Researcher: This site on a gammaproteobacterial threonylcarbamoyl-AMP synthase mixes greasy strands with charged side chains and loops that expose polar backbone. A binder must cover the former without stranding the rest from water. Our starting point is a 70-residue helical minibinder.

Target: MKLLSYDEAAFALQNGEVIAYPTEGVYGLAADATNQSAVERLLAMKQRASSKGFIVMSASLEKLGSLIEPLNAAERTEVLESYRGGFRYTWIVPAKESVPHYLRGDFSTLAIRVTNHPDALALCERMPVGVVSTSANLHQEAPLMSPEAIIEVFGANIAGVMVGETGGLSSPTRIVNLKTKAVIRA

Starting binder: SDEDEEEELVDIMRALGEARKEARGNPRLIEAFREARERVKEIFRRTGDLAEQVRELREALEEFERRIRQ

The two are predicted to dock like this:
């Protein structure tokens, strides 16, 4: 169990392991979005039954191209603005029909974020598509705030904790459906 | 935790999108969906508490789903 460089974290993910990593908010847990068994293990670690409340985080819309339907120029501009007006944005976008059930569940959509957080971006730039991402906490418990705490709780099930600093708990997340423009939490 | 509630809100929002698609294909259901959308807006207007929002939004979605089964 150890602190991981960006390269070590990406290598672990690409070998089907789960890692912890800093995000715009709190620490997250990540699995390679293209690895079904890794994603399923991640969700089991969180003690979640069938919920698909995670996001797919990536470095670019191009990397997400195998998962989401094509977006027009205006839609691409909106989705790439992951921070606006003090809010972090999670975008609900149409998924391709080929996207397997372990990623989209019974929905025709995915929740995505194109990150601009330096450490998360460095990780996602090294991934072919992106990562399934969820908060580093057990179900109904507070998020873990340090590498040491994460290792104490999750250490047997993760390759390690990637280097970097969280953005903290400073701003709420807006959840927006790209096609309908419906917004939650603002 | 707030993080758990945020992730539940993602699923709720995706479920509302599926409900919209189902209603769009059936004019009889469009008004029921519009009423559900207004209830969602009122919940956010009335309360900022995440746990309360999640609970009430799930109730609204469940009520919509029951109506479309009638």
């Amino acid at each position: 169990m150890k602190l991981l460089s960006y390269d070590e974290a990406a290598f672990a993910l690409q070998n089907g392991e789960v890692i912890a990593y800093p995000t715009e908010g709190v620490y997250g847990l990540a699995a390679d979005a293209t690895n079904q068994s890794a994603v399923e293990r991640l969700l089991a670690m969180k003690q979640r039954a069938s919920s698909k409340g995670f996001i797919v985080m990536s470095a670019s819309l191009e990397k997400l191209g195998s998962l989401i339907e094509p977006l027009n120029a205006a839609e691409r501009t909106e989705v790439l603005e992951s921070y606006r007006g003090g809010f972090r944005y999670t975008w609900i976008v149409p998924a391709k029909e080929s996207v397997p059930h372990y990623l989209r569940g019974d929905f025709s959509t995915l929740a995505i974020r194109v990150t601009n957080h330096p450490d998360a971006l460095a990780l996602c730039e090294r991934m072919p598509v992106g990562v399934v991402s969820t908060s580093a906490n057990l179900h109904q418990e507070a998020p873990l705030m340090s590498p040491e705490a994460i290792i104490e709780v999750f250490g047997a099930n993760i390759a390690g904790v990637m280097v970097g600093e969280t953005g903290g708990l400073s701003s709420p997340t807006r959840i927006v459906n790209l096609k309908t423009k419906a917004v939650i939490r603002a | 935790s707030d993080e758990d509630e945020e992730e539940e809100l993602v699923d709720i929002m995706r479920a509302l999108g599926e409900a919209r698609k189902e209603a769009r294909g059936n004019p009889r259901l469009i008004e029921a969906f519009r009423e559900a959308r207004e209830r969602v807006k009122e919940i956010f207007r009335r309360t900022g508490d995440l746990a309360e929002q999640v609970r009430e939004l799930r109730e609204a979605l469940e009520e919509f789903e029951r109506r479309i089964r009638q």

Modeller: The binder's first helix makes most of the contact. Every structure and binding effect here comes from computation rather than experiment.

Researcher: Binder S1 hydrogen-bonds to the backbone of target E141. What does S1T do?

Modeller: It ranks about the same, so serine stays. Threonine rests against target Q140 and E141, perhaps offsetting the lost bond.

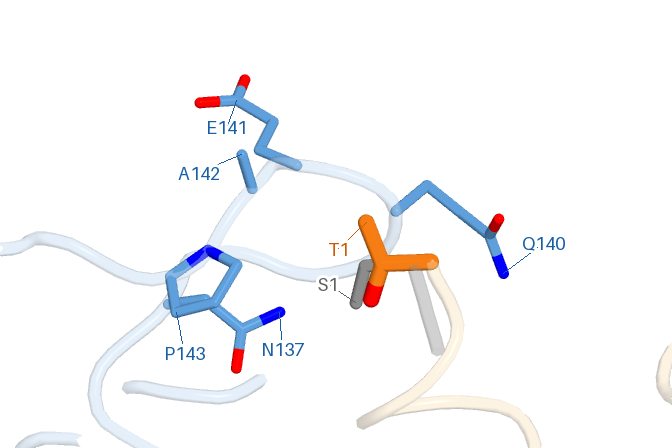
S1T is shown near target Q140 and E141, with the old side chain gray, the new one orange and target residues blue. Throughout, dashed lines are the polar contacts of just the one model drawn; only those that persist from model to model count as bonds in the text.

Researcher: Binder E7, in the first helix, salt-bridges target R48 and hydrogen-bonds to T134 and the S135 backbone. What about E7R?

Modeller: The change is predicted to impair binding. Those bonds vanish, and arginine sits near target R48, where like charges probably repel.

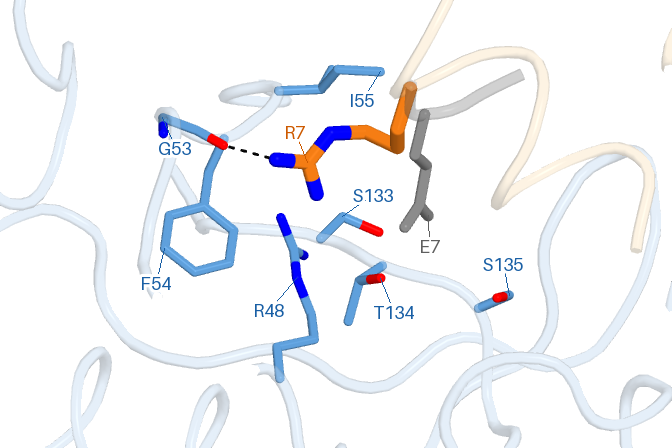
E7R is shown with target R48, T134 and S135.

Researcher: Nearby, binder L9 lies against target I184 and R185. And L9E?

Modeller: That mutant ranks worse. Glutamate keeps both neighbours and adds a salt bridge to R185, but binder S1, E6 and D11 lose hydrogen bonds. Pulling a charge from water beside isoleucine may also outweigh the bridge.

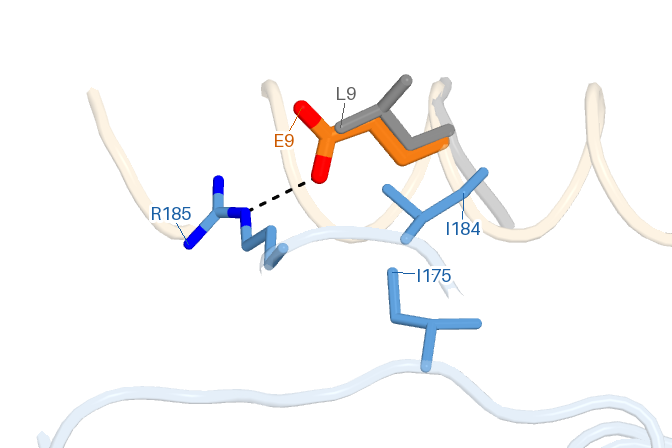
L9E is shown with target I175, I184 and R185.

Researcher: In the binder's second helix, F44 touches target I184. What happens with F44G?

Modeller: Predicted affinity increases, making this the running best. The glycine backbone hydrogen-bonds to target R185, and binder Q53 bonds to that residue's backbone. Removing the ring may let the binder settle closer to this strand.

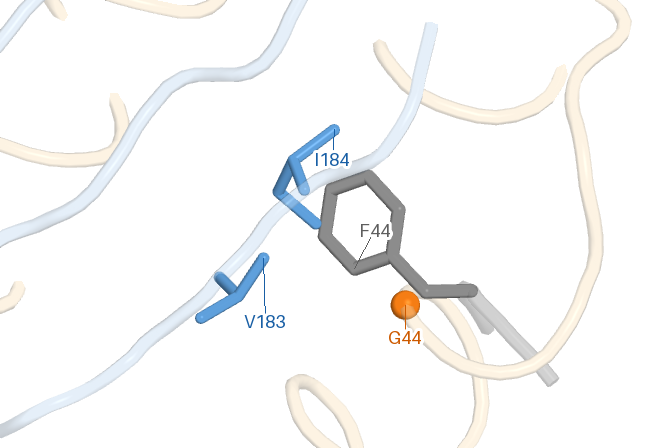
F44G is shown near target V183 and I184, with the old binder laid onto the new pose.

Researcher: Binder D11, in the first helix, now touches target K52 and hydrogen-bonds to the G53 backbone. What about D11Y?

Modeller: The predicted effect is neutral, and it is not kept. Tyrosine leans on target K52 and F107, apparently an even trade for the hydrogen bond.

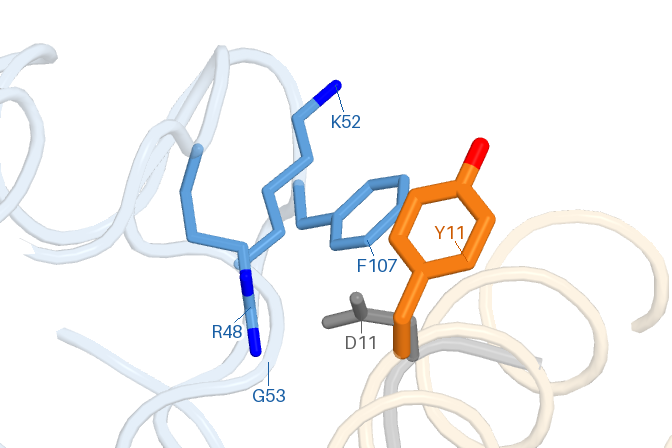
D11Y is shown with target K52, G53 and F107.

Researcher: In that helix, E3 touches target S135 and P143, while V10 touches target I175. How does E3N+V10F fare?

Modeller: It is far less likely to bind, by the model. Asparagine only grazes S135, while phenylalanine reaches target F54, I55, T90, A111 and I175. The ring may crowd that hollow, or losing glutamate's contacts may matter; the mutant cannot separate them.

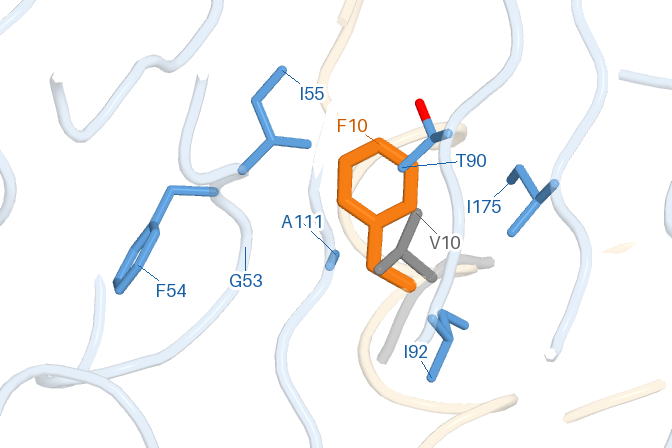
V10F is shown with target F54, I55, T90, A111 and I175.

Researcher: Binder R37, in the second helix, has no stable target partner. What does R37I do?

Modeller: Predicted affinity is essentially unchanged, so arginine stays. Isoleucine merely brushes target T180 and A182, probably too lightly to matter.

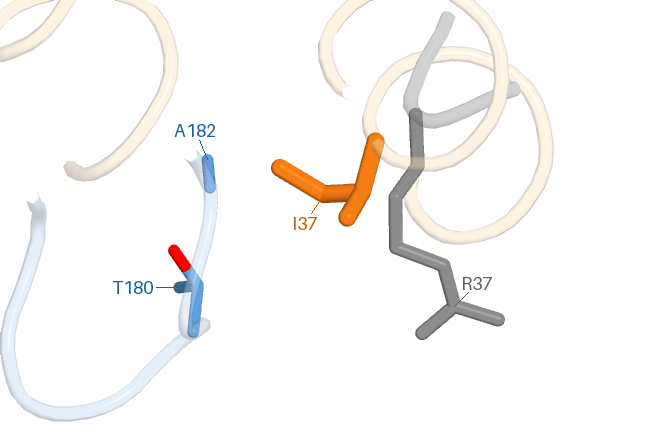
R37I is shown with target T180 and A182.

Researcher: Binder E7 still bonds to target R48, T134 and S135. What about E7H?

Modeller: The predicted effect is strongly negative. Histidine touches R48 and T134 and hydrogen-bonds to R48, but the salt bridge and the other bonds disappear. Together with E7R, this suggests the site needs a carboxylate.

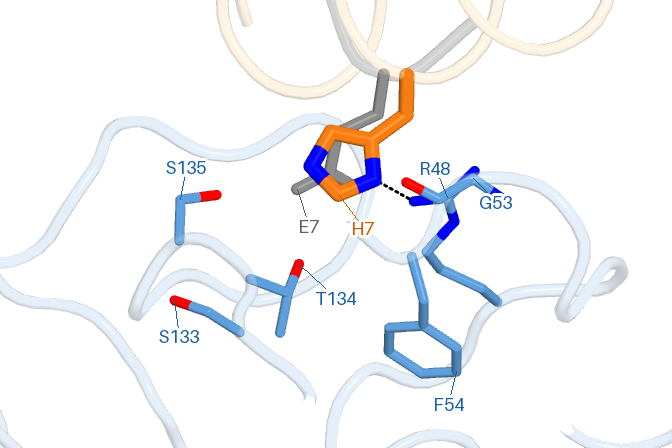
E7H is shown with target R48, T134 and S135.

Researcher: A15, in the binder's first helix, just skims target F107. And A15F?

Modeller: It ranks far worse. The ring also only skims F107, while binder G44 and Q53 lose their hydrogen bonds to target R185. Its bulk may shift the binder, though the local contacts do not explain the drop.

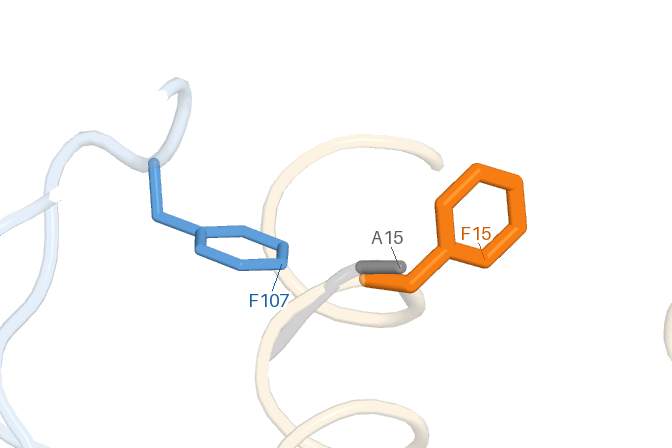
A15F is shown with target F107.

Researcher: G48, in a binder loop, lightly touches target R185. What comes of G48S?

Modeller: It is predicted to improve binding and joins F44G in the running best. Serine makes no lasting target contact. Elsewhere, binder E8 salt-bridges target K52, and binder F33 and R37 engage target T180, although G44 loses its hydrogen bond. The benefit seems indirect, perhaps from a less flexible loop repositioning the helices.

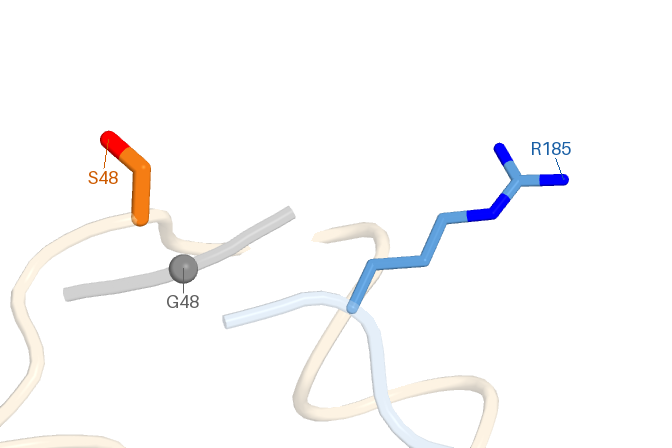
G48S is shown with target R185.

Researcher: Binder E3 now lies against target V26, S135 and P143. What about E3D?

Modeller: The ranking hardly moves, and glutamate stays. The shorter aspartate only brushes S135, suggesting those contacts contribute little, at least when the charge remains.

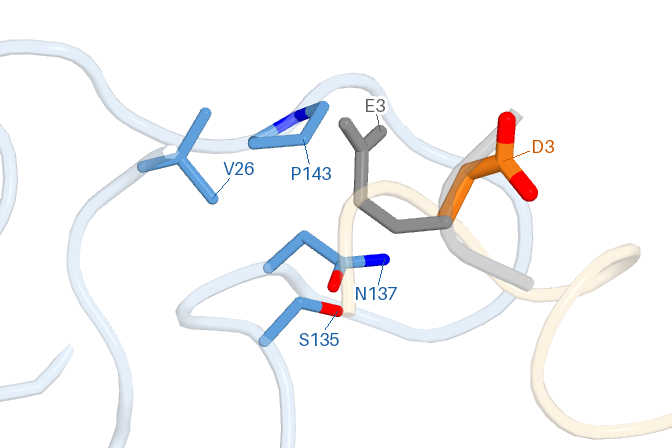
E3D is shown with target V26, S135 and P143.

Researcher: Binder M13, in the first helix, nestles among target I175, A182, V183 and I184, while binder G44 grazes I184 and R185. How does M13F+G44F do?

Modeller: Predicted affinity decreases sharply. Each ring rests on I184 alone. Rigid phenylalanine may fit less well than flexible methionine, and G44F undoes an earlier gain, but neither change is isolated here.

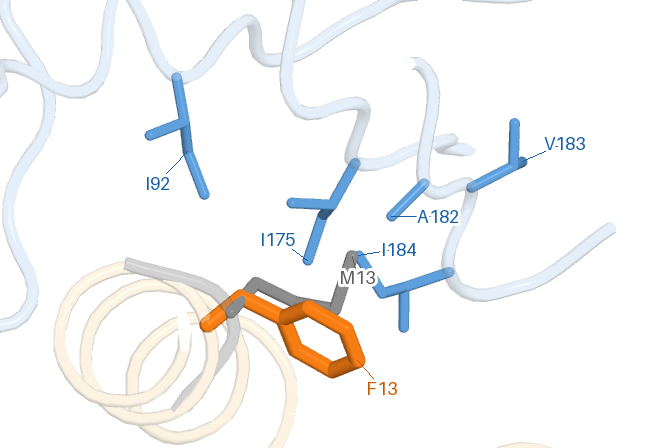
M13F is shown with target I175, A182, V183 and I184.

Researcher: Next door, binder R14 lies along target I92 and F107 and hydrogen-bonds to the K52, R104 and T109 backbones and the T109 side chain. And R14Y?

Modeller: It is predicted to impair binding severely. The mutant cannot be placed reliably, so its contacts are unknown. Tyrosine presumably cannot replace arginine's spread of hydrogen-bond donors.

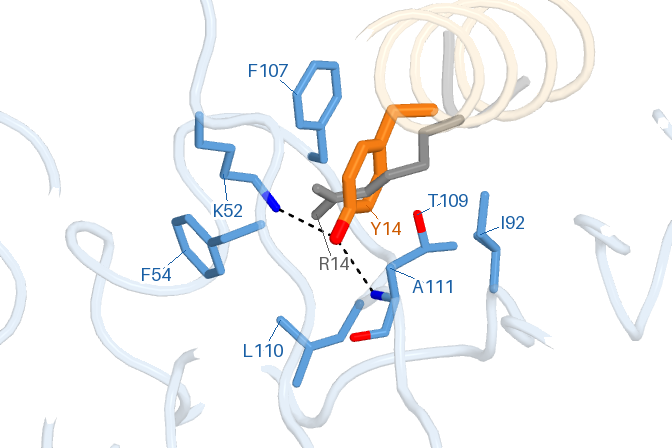
R14Y is shown with target K52, I92, F107 and T109.

Researcher: Binder D11 now salt-bridges target R48 and touches K52, while K41, in the binder's second helix, grazes target V183. What about D11Y+K41E?

Modeller: This mutant ranks better and becomes the running best. Tyrosine lies against target K52 and F107, glutamate settles on V183, and binder D4 picks up a salt bridge to R48. Snugger contact along both helices may help. D11Y alone is neutral on an earlier background and K41E never appears alone, so the credit remains uncertain.

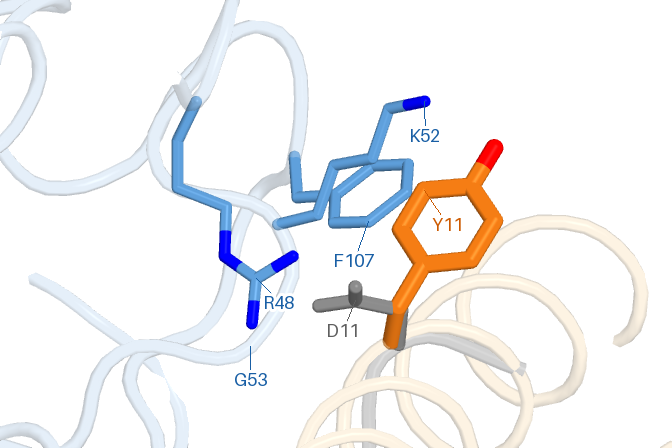
D11Y is shown with target R48, K52 and F107.

Researcher: Binder R37 now hydrogen-bonds to the target's T180 backbone and touches K181 and A182. What does R37I do here?

Modeller: The predicted effect is negative. Isoleucine keeps only the A182 contact. The same change is neutral earlier, probably because arginine has no stable contacts to lose in that design.

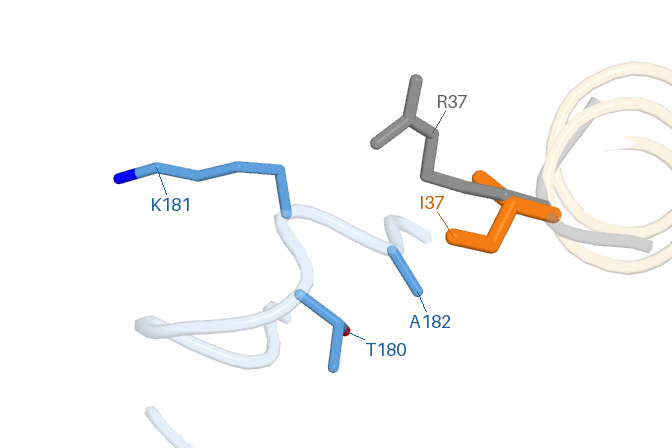
R37I is shown with target T180, K181 and A182.

Researcher: Which design is best overall?

Modeller: D11Y+K41E+F44G+G48S, which ranks far better than the start and has a confidently predicted interface.

Final binder: SDEDEEEELVYIMRALGEARKEARGNPRLIEAFREARERVEEIGRRTSDLAEQVRELREALEEFERRIRQ

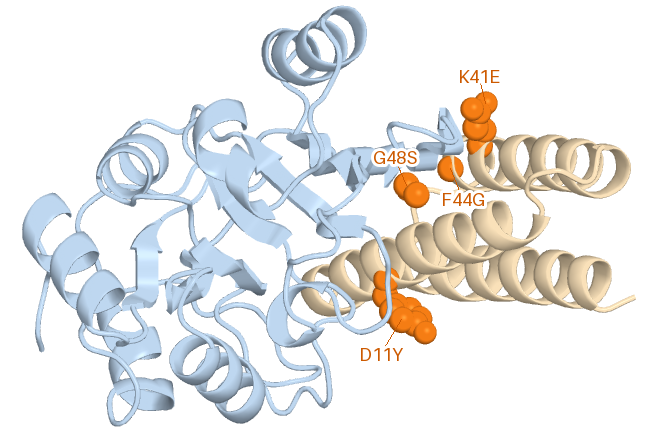
The final complex is shown with the target pale blue, the binder pale orange and side chains that differ from the start as orange spheres.

Researcher: What does this target want from a binder?

Modeller: The predictions favor a first helix anchored by a carboxylate at binder position 7, facing target R48, T134 and S135, and an arginine at 14, bonding to backbone at target R104 and T109. Between them, nonpolar L9, V10 and M13 cover the strands around target I175, and position 11 accepts tyrosine.

Further along the binder, they favor glycine over phenylalanine at 44, serine at 48, and arginine at 37 once it reaches target T180. Glutamate at 41 is supported only alongside Y11.

They disfavor replacing either anchor, putting an acid at 9 or adding a ring at 15. Phenylalanine at 10 or 13 is suspect too, though each appears only in a paired change. Extra contacts alone do not ensure better predicted binding.